# Side-chain changes in a minibinder against a Chloroflexota nicotinamidase

A loop tryptophan, followed directly by two prolines, was the most distinctive residue of the site studied on this Chloroflexota nicotinamidase. The binder was a three-helix protein of 75 residues. All structures and binding effects described here came from computation, not measurement.

Target sequence: MVSVVNQKETLSFLAHLDDWIQNLPTKKLKDLVVNPEKTAIISVDVIKGFCFIGPLASPRVAGIVDPIVVLMERAWDAGIRHIILSQDTHEPDAEEFGAWPPHCIRGTEESETVDEIRQLPFFNQMMILEKNSIASGLHHDLQQWVLDHTGVENYIVVGDCSDLCTYQLAMFLRLDANERQMKRNVLVPENCVQTYEMSMALAKEVGAYAHPGDLMHEFFLYHMALNGIEVIKAIE

Starting binder sequence: SRLRRMIRRLLREAMELIEYLRENSDDDRVDRFEDIARDIAREVDDDDISDDELEELYEELHAIYIYASFKKYRQ

The predicted pose of the binder on its target:
């Protein structure tokens, strides 16, 4: 078999990705709240259907819930008020189900925000956006919110999955600012994002696409950084 | 553990889908899927099982659930 990919350099690059992830800098919350009105948090798909129940739930993804809750609590205490929850809420016959099993259907438990976020005292002040695709940026209400809040210069993006909905949201915010010539920082704390695992062996067994979760997580975070998104380890 | 609770819930849902496929299709994977699910049901309650092993059980069960969900949806 003739390989198009240089295998030696590819393995070296994968080692570079591991080192890059392990050496991500932290950012102090205090630096983001000099003027808290200029900072927003957008959380994507931190819902029961991706964390705990149903065909697309992942224990890897469930691990981001606690860090996200801590971040939201600290952000609120520091004066941040722009908190948006972009959440899969599909119609029962959604076109997306051609590529994914039915999930997060409107009115089902899978579409509910995780209890840890719902139980926050300020939950009722969060803006919930119901989306029917992986691309939050296609949602008219998100587009309009961003246009109405040009004073927001820092967008903290958290949630799942790193290479799918999170990637789409972070890229939308970065590229929208590029297109419109706007000052904007898109910040992705690695400890608040994650993706699922589907091994090669299991994918073949059940007729699914393989999905090496560690690789997809690291590579898409790197790709965000390549595009000017600020990828960090955590907000301390 | 949260992971054990996730496995037990997914196991219940997967067995329902496997039974649906047994009653509503000629899918030749049903017997194998049922055997895998029964093995996971025995292993998930093992006190000595590691978190890495639990994650492997979840991933295997998750793959079965995805397949069965697609199969049912497309009927």
């Amino acid at each position: 078999m003739v390989s198009v990919v240089n295998q030696k350099e590819t393995l070296s690059f994968l080692a570079h990705l591991d080192d890059w992830i392990q050496n991500l800098p932290t950012k102090k919350l205090k630096d983001l709240v000099v003027n808290p009105e200029k900072t927003a948090i957008i959380s994507v798909d931190v819902i029961k259907g991706f964390c705990f129940i149903g065909p697309l739930a992942s224990p890897r993804v469930a691990g981001i819930v606690d860090p996200i809750v801590v971040l939201m609590e600290r952000a609120w205490d520091a004066g941040i008020r722009h908190i948006i929850l972009s959440q899969d809420t599909h119609e029962p016959d959604a076109e997306e189900f051609g590529a994914w099993p039915p999930h997060c259907i409107r009115g089902t438990e899978e579409s509910e925000t995780v209890d840890e976020i719902r139980q926050l005292p300020f939950f009722n002040q969060m803006m919930i956006l119901e989306k029917n695709s992986i691309a939050s940026g296609l949602h008219h209400d998100l587009q309009q919110w961003v246009l109405d809040h040009t004073g927001v210069e820092n967008y903290i993006v958290v949630g799942d999955c790193s290479d799918l909905c999170t990637y789409q949201l972070a890229m939308f915010l970065r590229l929208d600012a590029n297109e419109r010539q706007m000052k904007r920082n898109v910040l992705v704390p690695e400890n608040c994002v994650q993706t699922y695992e589907m091994s090669m062996a299991l994918a073949k067994e059940v007729g699914a696409y393989a999905h090496p979760g560690d690789l997809m997580h690291e590579f898409f975070l790197y790709h965000m950084a390549l595009n000017g998104i600020e990828v960090i380890k955590a907000i301390e | 553990s949260r992971l054990r609770r996730m496995i037990r819930r997914l196991l219940r849902e997967a067995m329902e889908l496997i039974e649906y496929l047994r009653e509503n299709s000629d899918d030749d994977r049903v017997d194998r899927f049922e055997d895998i699910a029964r093995d996971i049901a025995r292993e998930v309650d093992d006190d000595d099982i590691s978190d890495d092993e639990l994650e492997e059980l979840y991933e295997e069960l998750h793959a079965i659930y995805i397949y069965a969900s697609f199969k049912k949806y497309r009927q």

Each trial was made from, and compared with, the baseline, meaning the best design up to that point. The starting binder could not be placed reliably on the target.

## The binder's helical surfaces

Predicted binding, given M to L at position 15 in trial 1, stayed about level. This helix 1 change exchanged one hydrophobic side chain for another and left the binder's placement unresolved. It was not kept.

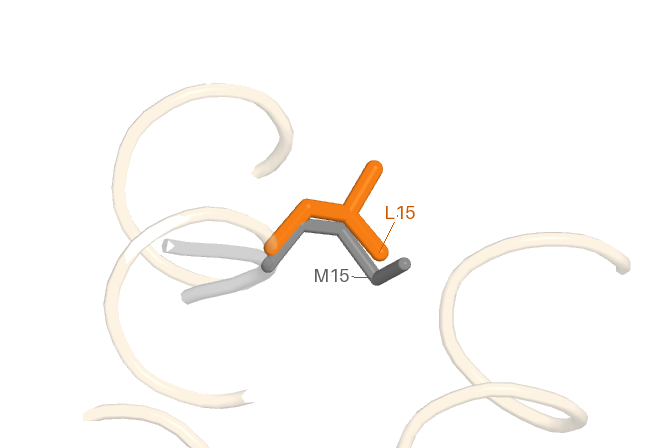
M to L at position 15, with no target residue near enough to draw; close-ups show old side chains in gray, new ones in orange and target residues in blue. Here and below, any dashes link polar atoms that lie close in one sampled model; some don't hold up in repeat predictions, and the text doesn't count them.

Once M to F at position 6, I to K at position 36 and Y to W at position 58 were introduced in trial 2, the design became a weaker binder in the model. The changes touched all three helices, and without a dependable complex none could be singled out. All were discarded.

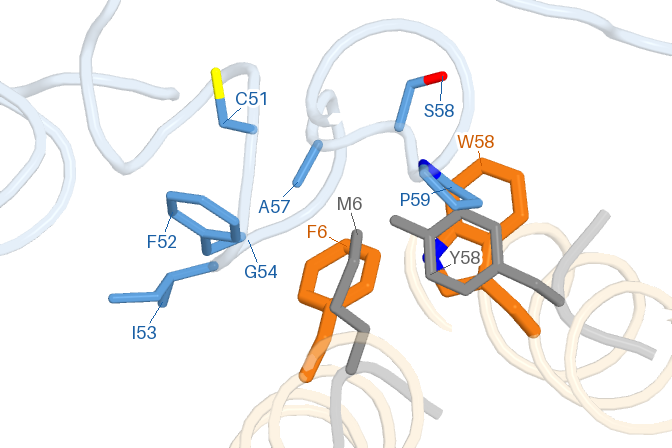
M to F at position 6 and Y to W at position 58, with target C51–G54 and A57–P59.

With H to M at position 62 in trial 3, the modelled complex seemed more loosely bound. Methionine lacks histidine's hydrogen-bonding ring, but the placement was too uncertain to explain this helix 3 result. Histidine stayed.

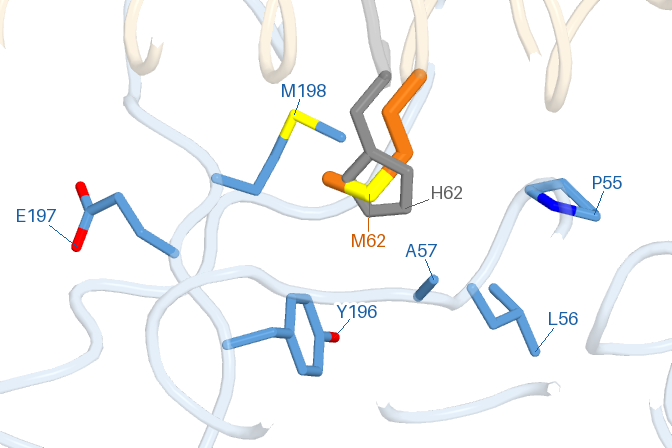
H to M at position 62, with target P55–A57 and Y196–M198.

In trial 4, Y to A at position 73 did not appreciably alter predicted binding. The change removed a ring near the end of helix 3 from a binder that still had no settled orientation, and it was not retained.

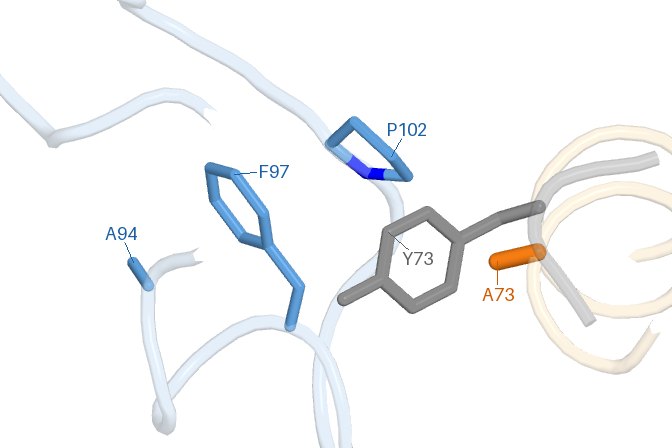
Y to A at position 73, with target A94, F97 and P102.

## The target's loops and neighboring helices

Predicted binding, given I to Y at position 66 in trial 5, rose sharply. The binder now had a defined orientation, with this helix 3 tyrosine resting against target L56, P101, M198 and A208. Its long, flat ring probably bridged these nonpolar groups in a way that the shorter isoleucine could not. This design became the baseline.

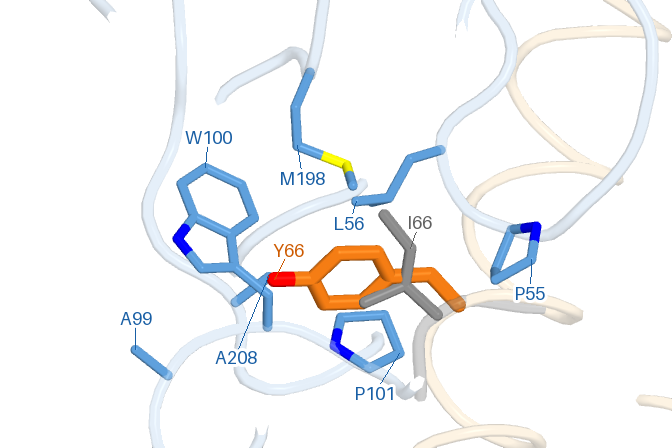
I to Y at position 66, with target P55, L56, A99–P101, M198 and A208.

Once R to W at position 9 was introduced in trial 6, the design was predicted to bind neither more tightly nor more weakly. In helix 1, arginine had lain against target I53 and formed a salt bridge with target E109. Tryptophan kept only the I53 contact, its larger nonpolar surface perhaps offsetting the lost charge pair. Arginine stayed.

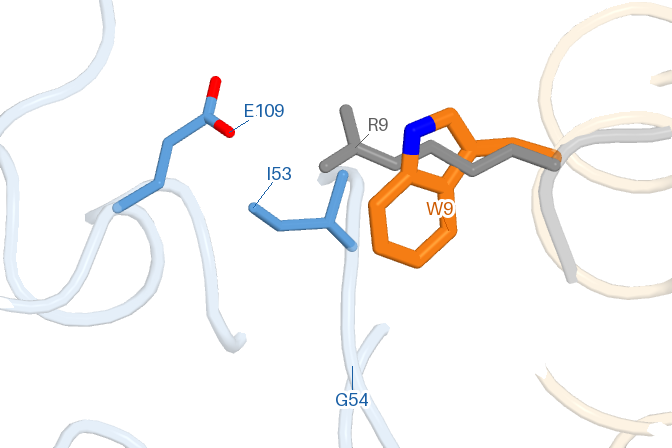
R to W at position 9, with target I53, G54 and E109.

With M to A at position 6, E to D at position 59 and E to I at position 60 in trial 7, the modelled complex seemed more loosely bound. Binder M6 had covered target F52 and P59, whereas alanine made no lasting contact, and binder R2 also left F52. In helix 3, position 59 no longer lay near the like charge of target E197, and both new residues only grazed target L202, which binder E60 had pressed against. Lost nonpolar contact was a plausible cause, although no change was isolated. None was kept.

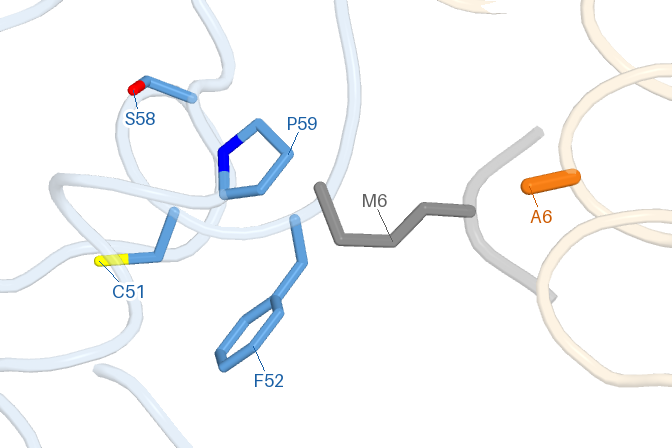
M to A at position 6, with target C51, F52, S58 and P59.

In trial 8, Y to F at position 58 boosted predicted binding. The helix 3 tyrosine had contacted target P59 and hydrogen-bonded to the backbone of target A57. Phenylalanine gave up that bond and lay against target S58 and P59. Elsewhere, binder L10, F33 and A63 gained contacts with target I53, V206 and M198, respectively, while binder E60 eased away from L202. Removing the hydroxyl may have let the binder seat better, and the change was carried forward.

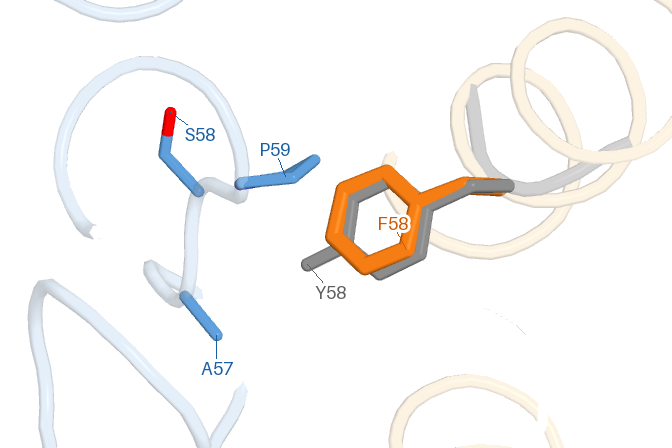
Y to F at position 58, with target A57, S58 and P59.

Predicted binding, given L to S at position 10, E to L at position 60 and F to R at position 70 in trial 9, rose. Binder position 10 lost its contact with target I53, and position 60 still only brushed target L202. In helix 3, F70 had spanned target G98, A99, W100 and P101, whereas arginine met only P101. Binder H62 also lost a hydrogen bond to the target P55 backbone, and binder A63 left target M198. These losses did not explain the improvement, but all three changes entered the baseline.

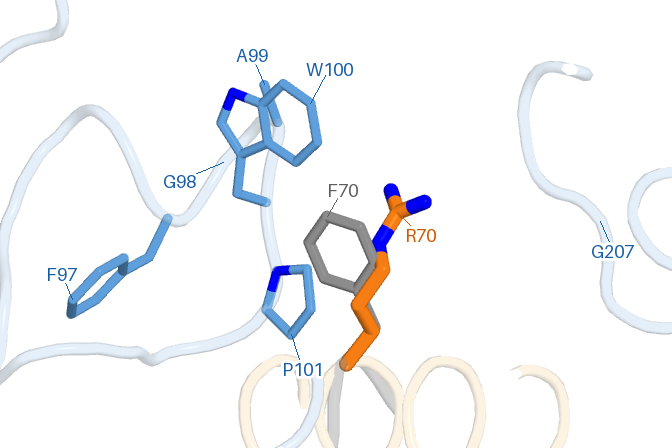
F to R at position 70, with target F97–P101 and G207.

Once Y to L at position 66 was introduced in trial 10, the design became a weaker binder in the model. Tyrosine had reached target L56, P101 and A208, but leucine reached only P101, and binder F33 lost its contacts with target E205 and V206. Together with the earlier isoleucine result, this suggested that hydrophobicity alone was insufficient without the ring's reach. Tyrosine stayed.

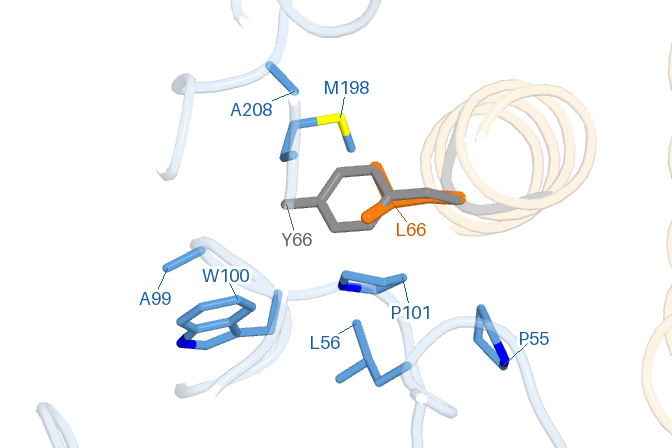
Y to L at position 66, with target P55, L56, A99–P101, M198 and A208.

## The flanking helices and the interface edges

With F to Q at position 33 in trial 11, the modelled complex seemed far more loosely bound. The helix 2 phenylalanine had rested on target E205 and V206, whereas glutamine merely skimmed E205. A polar amide was probably a poor cover for the valine, and a new hydrogen bond from binder H62 to the target G54 backbone did not compensate. The change was rejected.

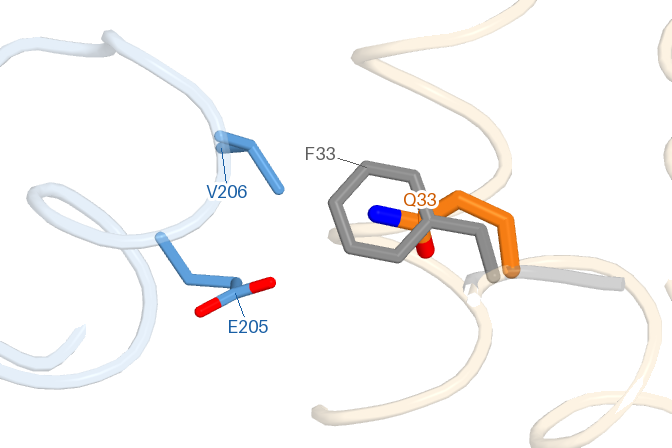
F to Q at position 33, with target E205 and V206.

In trial 12, S to N at position 10 together with E to R at position 43 boosted predicted binding. Serine had made no persistent contact, but asparagine lay against target I53 and hydrogen-bonded to the backbone of target F52 and G54. Binder H62 also regained its bond to P55. Position 43, in helix 2, stayed clear of the target, so the asparagine's amide was the likelier contributor, though it was not tested alone. Both changes were kept.

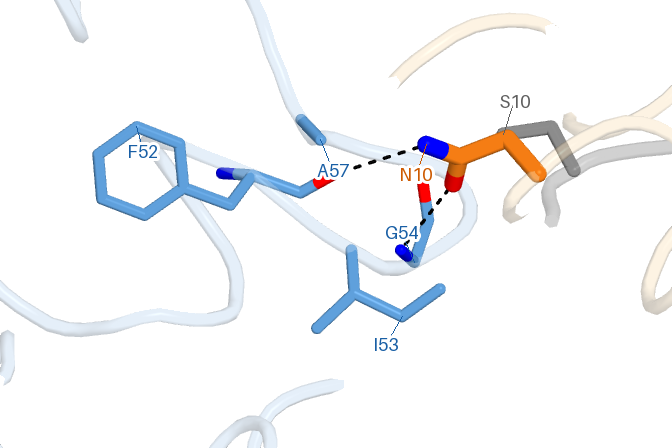
S to N at position 10, with target F52, I53, G54 and A57.

Predicted binding, given I to L at position 49 and L to Q at position 57 in trial 13, stayed about level. Neither the loop position 49 nor the helix 3 position 57 engaged the target before or after, which probably explained the indifference. The baseline stood.

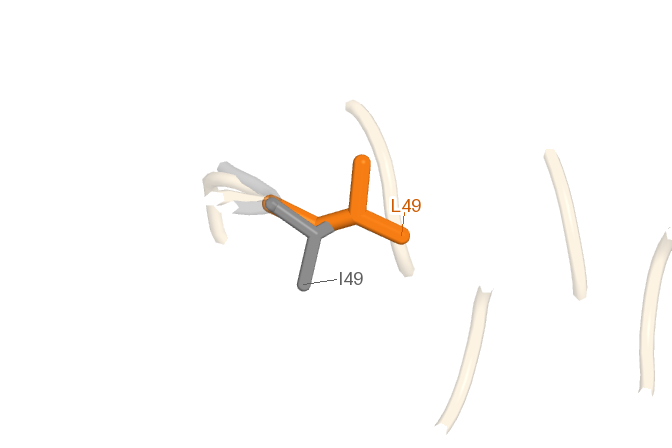
I to L at position 49, with no target residue near enough to draw.

Once D to E at position 45 was introduced in trial 14, the design was predicted to bind about as tightly as before. The change preserved the charge at a helix 2 position where neither residue held onto the target, and it was not adopted.

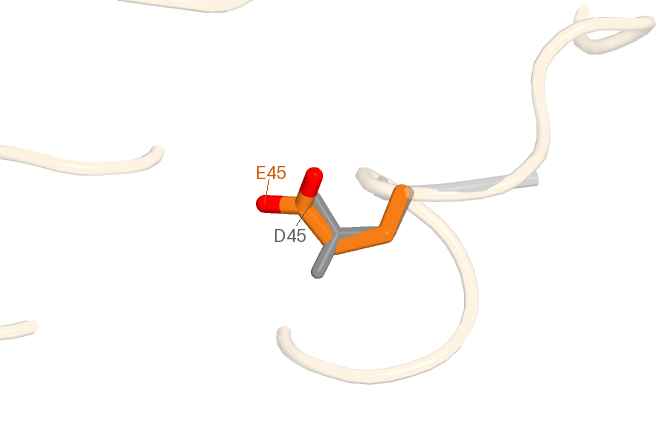
D to E at position 45, with no target residue near enough to draw.

With Y to V at position 73 in trial 15, the modelled complex seemed more loosely bound. Tyrosine had contacted target F97 and P102, but valine kept only P102, and binder R74 lost its hydrogen bond to the target G98 backbone. The ring apparently mattered once the binder had a defined orientation, which would also fit the neutral alanine result in trial 4. Tyrosine stayed.

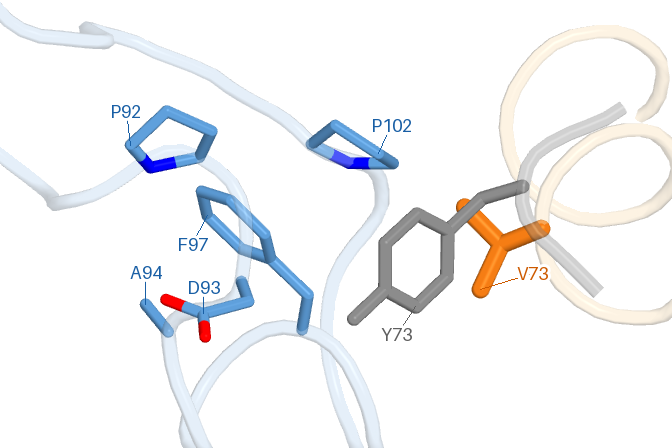
Y to V at position 73, with target P92–A94, F97 and P102.

## The whole interface

The best design came from trial 12 and differed from the start by binder N10, R43, F58, L60, Y66 and R70. It was predicted to bind far better, with a confidently modelled interface.

Final binder sequence: SRLRRMIRRNLREAMELIEYLRENSDDDRVDRFEDIARDIARRVDDDDISDDELEELFELLHAIYYYASRKKYRQ

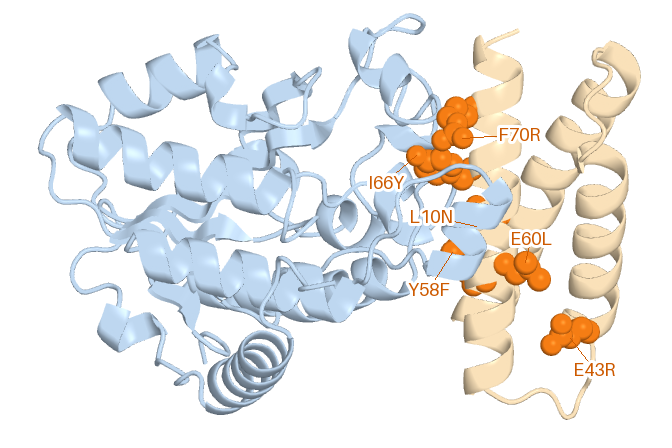
The final complex, with the target in pale blue, the binder in pale orange and side chains that differ from the start as orange spheres.

The predictions favored aromatic binder side chains on the target's nonpolar patches: Y66 across L56, P101, M198 and A208, F33 on E205 and V206, F58 beside A57 and P59, and Y73 on F97 and P102. Binder M6 added nonpolar cover over target F52 and P59, while position 70 needed no ring to accompany the W100 loop.

The favored design met exposed target backbone with polar groups, through binder N10 at F52 and G54, H62 at P55, R29 at E205 and R74 at G98. Binder R2, R9 and R32 paired with target E116, E109 and E205, respectively, although the R9 salt bridge appeared dispensable. The predictions argued against smaller aliphatic residues at binder positions 66 and 73, a polar amide at 33, a hydroxyl on the ring at 58 and, less certainly, shortening M6.